# Designing a minibinder against a Deinococcus JAB domain protein

The target is a JAB domain-containing protein from Deinococcus.

Target sequence: MNLELPLPTGGTVTVTAAVLNALWGFVQHQPDATEAGGMLIGHHPEATPGIILDRHTTPQPEDQRSRYRYHRDQAAHQVLLSMQWTLSGHTRTYVGEWHTHPEAVPTPSKLDRRSWKAALRETDFRGPGLVFIIVGTQRTRVWFGQKGQTTFPLLVEMPTGGQHGTQEETSN

Starting binder: MSADRIIRLQLGDHTLELTEDQFATLDEAVRGNSRRLVALFLAMLIDEEPSDEDVEAAARQVREVRRRLR

Predicted complex (target, then binder):
């Protein structure tokens, strides 16, 4: 089931079930599992302000990953983003960031918040703002960021993995 | 729309027709020396798994076209 969240700016962000299930495939269940992450990709409805978040990138060999840190390689993920842009007829664009945390209920670090501020300041993005998702082992949290704002409202906190064994999706 | 350039690459028996944006995307992968990303994008464009020879030929022809587009 898709996740539909009202935005402070009006309109909604829709996170597709396919994206949520794919991100949940990266949960750090094992003690030595590394953080995963990538770009969030989506499009903007013409009639209303909002975000349809229906694509993402996954960890690439060029990324730097450890148990408590994820650094996305810009060049590799930019090529993946460009593929989505051209194959969608120029409608799918960068709409945010995602990564995993090893703790049960994820809290963005100072580094995470600095990275989110940098993305909002330095990225030429469309629409009302950017979406940030952190996947913990028990809970998944979604934040929204706007250009020029210093705070990131939490849009939702939900169980990681949805319904184990009932809403099961095959991994992509 | 009528002014869009089409760039043609020859990959074995395939004639791959690229818009300028698609060429730029493929060129990004070639410039990054990423055989994996070149192969991935080719597979999406031709809807089948490219051979190692096709990947090599695509990279070579992208470099040749890059020289001539200016």
């Amino acid at each position: 089931m898709n996740l539909e969240l009202p935005l402070p700016t009006g309109g909604t962000v829709t996170v597709t079930a396919a994206v949520l299930n794919a991100l949940w495939g990266f949960v750090q269940h094992q003690p030595d599992a590394t953080e995963a992450g990538g770009m969030l990709i989506g499009h903007h409805p013409e009639a209303t302000p909002g975000i349809i978040l229906d694509r993402h990138t996954t960890p690439q060999p060029e990324d730097q990953r450890s148990r408590y840190r994820y650094h996305r390689d810009q060049a590799a993920h930019q090529v993946l983003l460009s593929m989505q842009w051209t194959l969608s007829g120029h409608t799918r664009t960068y709409v945010g960031e995602w990564h995993t945390h090893p703790e049960a209920v994820p809290t963005p670090s100072k580094l995470d918040r600095r990275s989110w501020k940098a993305a909002l300041r330095e990225t030429d993005f469309r629409g009302p703002g950017l979406v940030f998702i952190i996947v913990g082992t028990q809970r998944t949290r979604v934040w929204f960021g706007q250009k020029g704002q210093t705070t990131f409202p939490l849009l939702v906190e939900m169980p990681t993995g949805g319904q184990h064994g009932t809403q099961e999706e095959t991994s992509n | 729309m009528s002014a869009d350039r089409i760039i043609r690459l020859q990959l074995g028996d395939h004639t791959l027709e690229l818009t300028e944006d698609q060429f730029a995307t493929l060129d990004e992968a070639v410039r990054g020396n990423s055989r994996r990303l070149v192969a991935l994008f080719l597979a999406m464009l031709i809807d089948e798994e490219p051979s190692d020879e096709d990947v090599e030929a695509a990279a070579r022809q992208v470099r040749e076209v890059r020289r001539r587009l200016r």

All structures and outcomes here are a model's predictions, plausible but untested by experiment.

## Design 1: D21S and N33D

With D21S and N33D, the binder scores far above the starting sequence. Binder Asp21, in helix 1, touches and hydrogen-bonds to target His90. Serine keeps that bond, adds one to target Thr86 and rests against Trp85. Binder loop position 33 makes no lasting contact either way, so the small hydroxyl side chain is the likelier cause, though it is not tested alone. This becomes the working design.

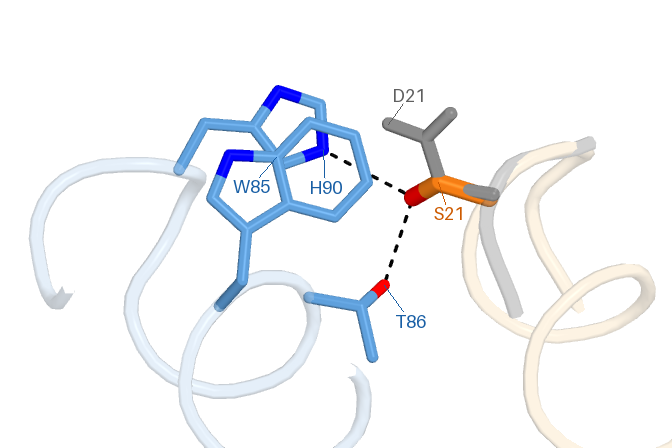
D21S beside target Trp85, Thr86 and His90, with the old side chain gray, the new one orange and target residues blue. Here and below, any dashes link polar atoms that lie close in one sampled model; some don't hold up in repeat predictions, and the text doesn't count them.

## Design 2: S21L, E28H, R36F and F41I

Together, S21L, E28H, R36F and F41I rank far worse than the working design. The model cannot place this binder reliably, leaving only the old contacts as clues. Leucine cannot reproduce the hydrogen bonds of binder Ser21, nor can phenylalanine replace the salt bridge from binder Arg36 to target Glu62.

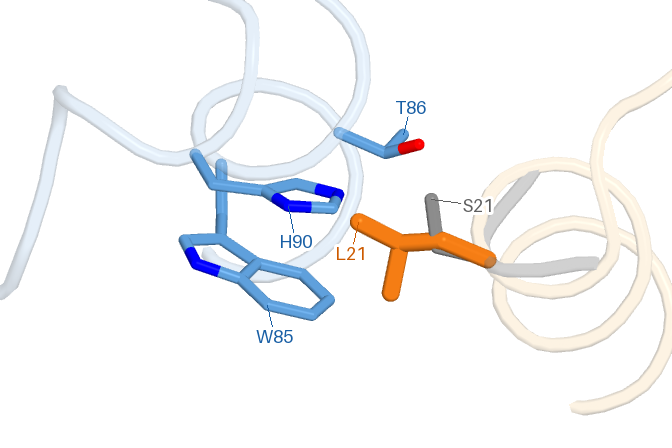
S21L overlaid on the earlier pose, near target Trp85, Thr86 and His90.

## Design 3: T25E, E28D and I46P

The mutations T25E, E28D and I46P are predicted to destabilize the complex greatly, and no dependable arrangement emerges. Binder Thr25 lies against target Ser82, Met83 and Thr86, where a charge may be costly. The shorter binder Asp28 may miss the hydrogen bond to target Ser82, and proline could distort helix 2.

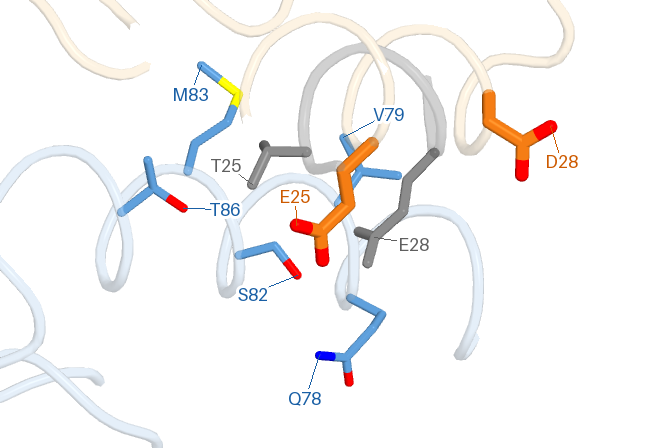
T25E and E28D with target Ser82, Met83 and Thr86.

## Design 4: T25M and R36I

Pairing T25M with R36I scores far below the working design, with the binding geometry uncertain. Both mutations remove polar groups. Binder Arg36 reaches Gln60, Pro61 and Glu62 in a target loop, which a short, uncharged isoleucine probably serves poorly.

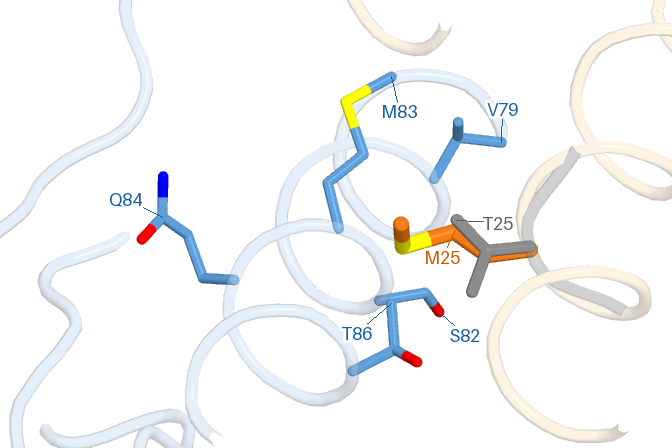
T25M superimposed on the earlier pose, beside target Ser82, Met83 and Thr86.

## Design 5: S21D, L37I and L40A

Combining S21D, L37I and L40A is predicted to weaken binding sharply. In the working design, binder Leu37 covers target Ala76, Val79, Leu80 and Met83, and binder Leu40 also meets Met83. Reshaping one and truncating the other may loosen this hydrophobic patch, while S21D undoes an earlier mutation. The new placement is too uncertain to check this.

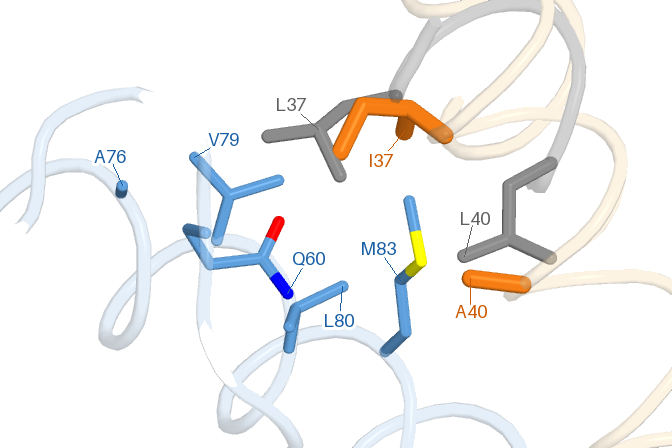
L37I and L40A with target Ala76, Val79, Leu80 and Met83.

## Design 6: Q22M and L45R

The Q22M and L45R variant is far inferior by the score and finds no convincing position. Binder Gln22 had touched target Thr86, with a backbone hydrogen bond, while binder Leu45 grazed target Leu87. A charge beside that leucine may be unfavorable, but the contacts offer no firm explanation.

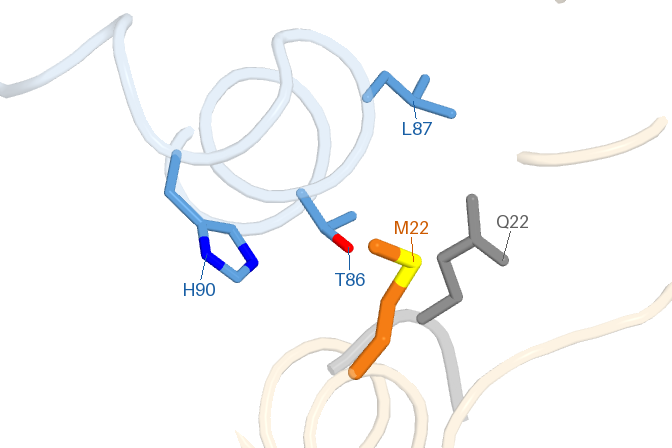
Q22M placed on the earlier pose, near target Thr86, Leu87 and His90.

## Design 7: Q22D, E28Q and L40E

With Q22D, E28Q and L40E, the binder ranks far worse, and its docking is unresolved. Glutamate puts a charge where binder Leu40 meets the nonpolar target Met83. The other mutations may disturb hydrogen bonds to target Thr86 and Ser82.

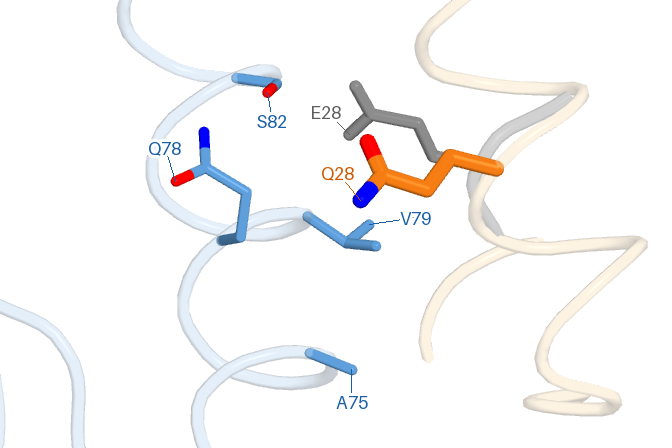
E28Q overlaid on the earlier pose, beside target Gln78, Val79 and Ser82.

## Design 8: Q22A, T25Q, L40Q and D47E

The set Q22A, T25Q, L40Q and D47E is predicted to strengthen binding. Where threonine only made packing contacts, the longer binder Gln25 hydrogen-bonds to target Thr86 and Ser82, including the latter's backbone. Binder Gln40 leaves target Met83 for Leu80 and bonds to Gln60. Glutamine plausibly suits both sites because its stem can pack while its amide finds polar partners.

Binder Glu47 forms a salt bridge with target Arg55 that aspartate lacked. Binder Met44 gains contact with target Leu80 and Gln84, and binder Leu45 with target Leu87. In exchange, binder Ala22 only skims the surface, and Ser21 loses its hydrogen bonds and its contact with target Trp85. All four mutations enter the working design.

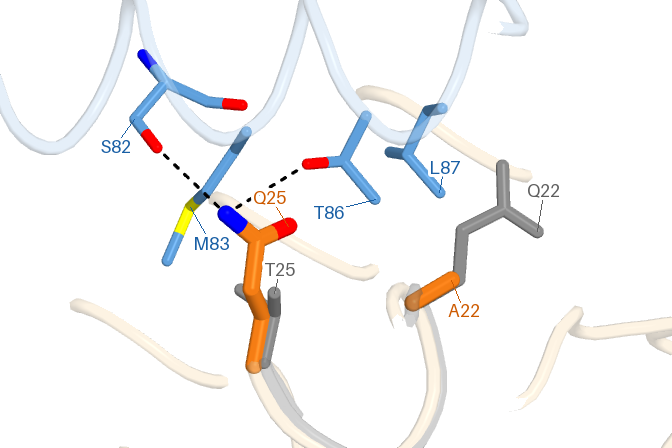
T25Q and Q22A near target Ser82, Met83, Thr86 and Leu87, with the old binder laid onto the new pose.

## Design 9: R36N and L37K

R36N with L37K scores far below the new working design. Binder Asn36 merely brushes target Gln60 and Pro61, and the salt bridge to Glu62 disappears. Binder Lys37 keeps target Val79 but loses Met83. The likely cost is giving up a charge pair and hydrophobic packing together.

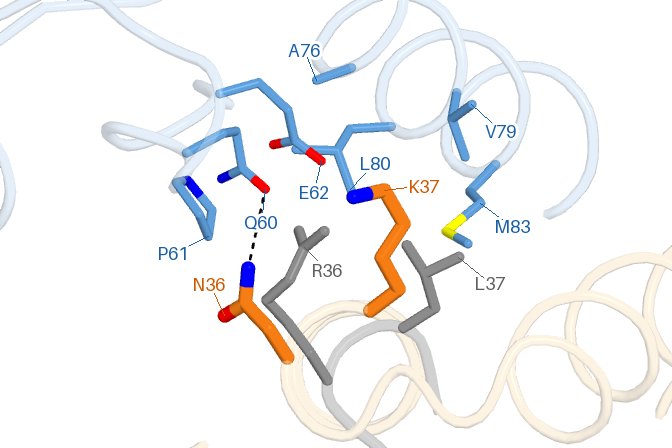
L37K and R36N with target Gln60, Pro61, Glu62, Val79 and Met83.

## Design 10: Q25Y, L37M and Q40V

Introducing Q25Y, L37M and Q40V is predicted to destabilize the complex severely, leaving no trustworthy pose. Bulky tyrosine probably cannot copy the bonds from binder Gln25 to target Ser82 and Thr86, and valine's side chain cannot hydrogen-bond to target Gln60.

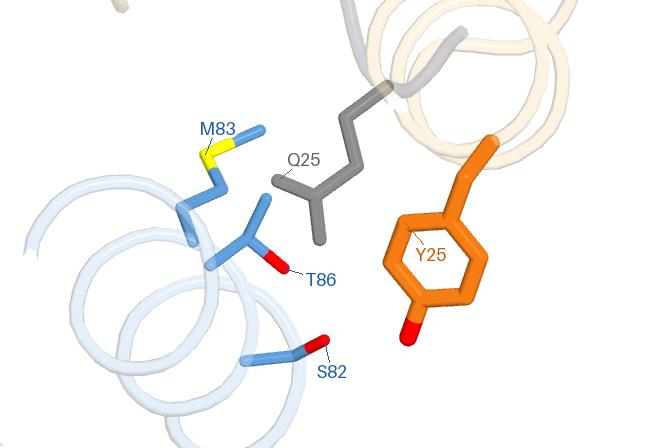
Q25Y superimposed on the earlier pose, beside target Ser82, Met83 and Thr86.

## Design 11: S21E, Q25S and E47D

The binder carrying S21E, Q25S and E47D ranks worse. Its Glu21 lies against target Thr86 and bonds to His90, where serine made little contact. However, binder Ser25 loses glutamine's hydrogen bonds, and Asp47 loses the bridge to target Arg55. Shortening these side chains appears to outweigh the new contacts.

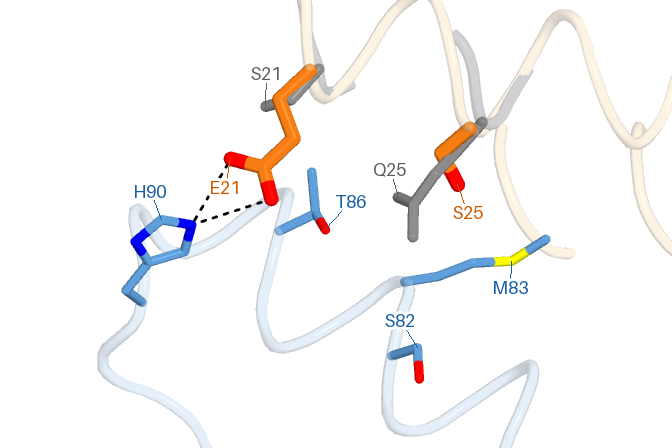
Q25S and S21E with target Ser82, Met83, Thr86 and His90.

## Design 12: S21E, R35K and V65A

Combining S21E, R35K and V65A is superior by the score. Binder Glu21 hydrogen-bonds to target Thr86 and His90, this time with binder Gln25 and Glu47 retained. Its length plausibly recovers partners that serine lost in design 8. Binder positions 35 and 65 have no persistent target contact before or after, though indirect effects remain possible. The working design takes all three mutations.

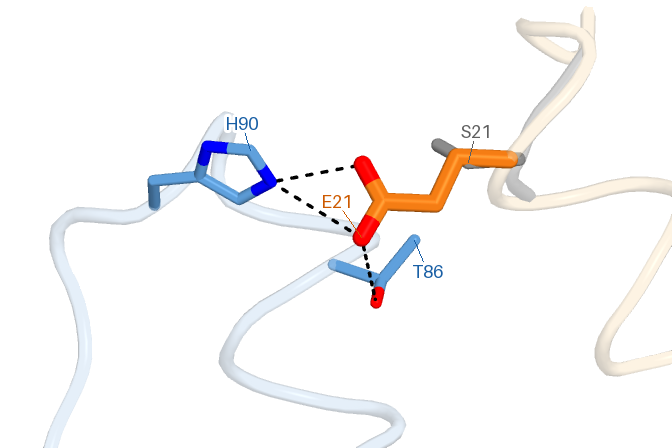
S21E beside target Thr86 and His90.

## Design 13: A22R and L37V

A22R plus L37V is predicted to weaken binding greatly. Binder Arg22 rests on target Leu87 and bonds to its backbone, but the shorter binder Val37 scarcely reaches target Val79 and Met83. Binder Glu21 also loses its bond to target Thr86, and binder Glu47 its bridge to target Arg55. These losses apparently exceed the gain.

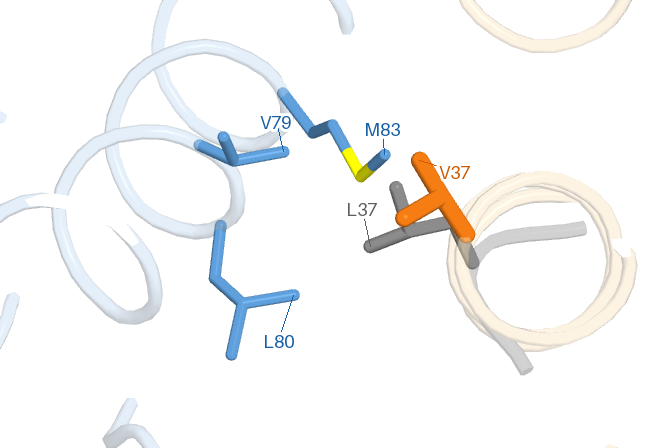
L37V with target Val79, Leu80 and Met83.

## Design 14: Q25F, Q40M and F41M

The Q25F, Q40M and F41M variant ranks far worse. Its pose shifts: binder Phe25 and Met40 both touch target Met83 without the glutamines' hydrogen bonds, while binder Met41 retains only target Leu87. Despite new contacts elsewhere, binder Arg36 loses target Pro61 and Glu62, and binder Glu21 its bond to target Thr86. The glutamines may therefore help hold the helices in register.

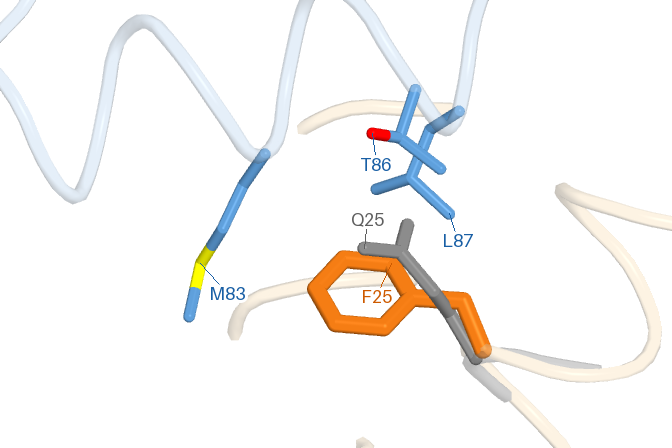
Q25F near target Met83, Thr86 and Leu87, with the old binder laid onto the new pose.

## Design 15: Q25E, L37T and F41A

With Q25E, L37T and F41A, the binder scores far below the working design and cannot be positioned with confidence. Glutamate lacks glutamine's side-chain hydrogen-bond donor, and the two smaller residues probably uncover target Val79, Met83 and Leu87.

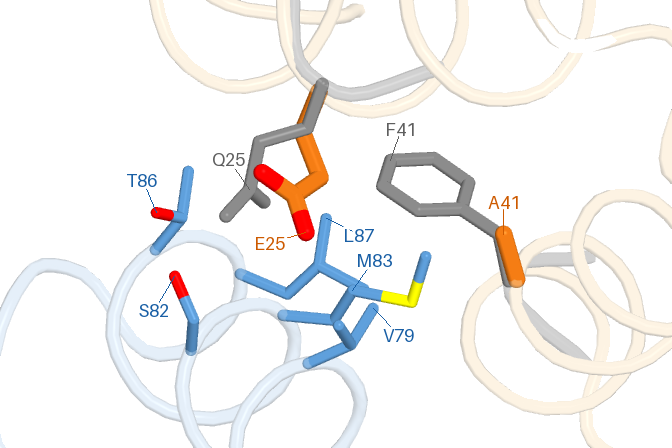
Q25E and F41A overlaid on the earlier pose, near target Ser82, Met83, Thr86 and Leu87.

## Design 16: E21L and Q40H

The pair E21L and Q40H is far inferior by the score. Binder Leu21 forfeits the bonds to target Thr86 and His90, while binder His40 keeps target Leu80 but loses the bond to Gln60. Binder Leu37 also slips off target Met83, so polar and packing losses may both contribute.

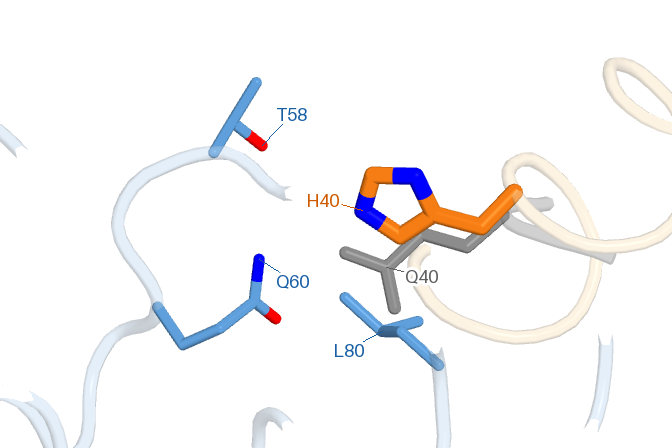
Q40H beside target Thr58, Gln60 and Leu80.

## What this target wants from a binder

Design 12 is the best overall, ranking far better than the start, with a confidently predicted interface. It carries D21E, Q22A, T25Q, N33D, R35K, L40Q, D47E and V65A.

Final binder: MSADRIIRLQLGDHTLELTEEAFAQLDEAVRGDSKRLVAQFLAMLIEEEPSDEDVEAAARQVREARRRLR

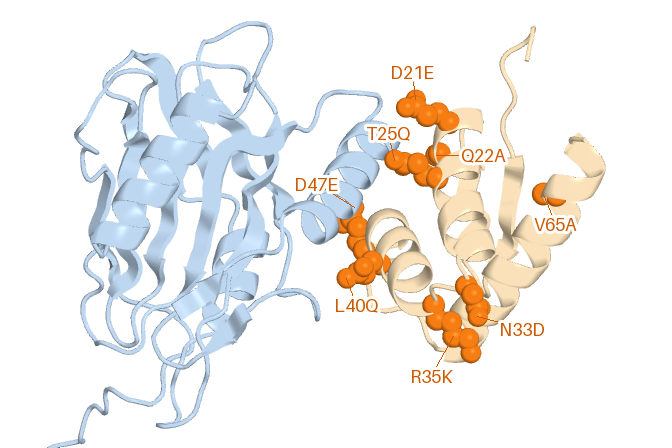
The final complex, with the target pale blue, the binder pale orange and side chains that differ from the start as orange spheres.

The predictions favor a hydrophobic center on binder helix 2, where Leu37, Phe41, Met44 and Leu45 cover target Val79, Leu80, Met83 and Leu87. Around it they favor long polar side chains: binder Glu21 for target Thr86 and His90, binder Gln25 for target Ser82 and Thr86, and binder Gln40 for target Gln60. Complementary charges complete the interface, pairing binder Arg36 with target Glu62 and binder Glu47 with target Arg55.

They disfavor shrinking or charging the hydrophobic center, shortening the polar side chains, or replacing them with nonpolar ones. Because every design combines mutations, these preferences for individual positions remain inferences.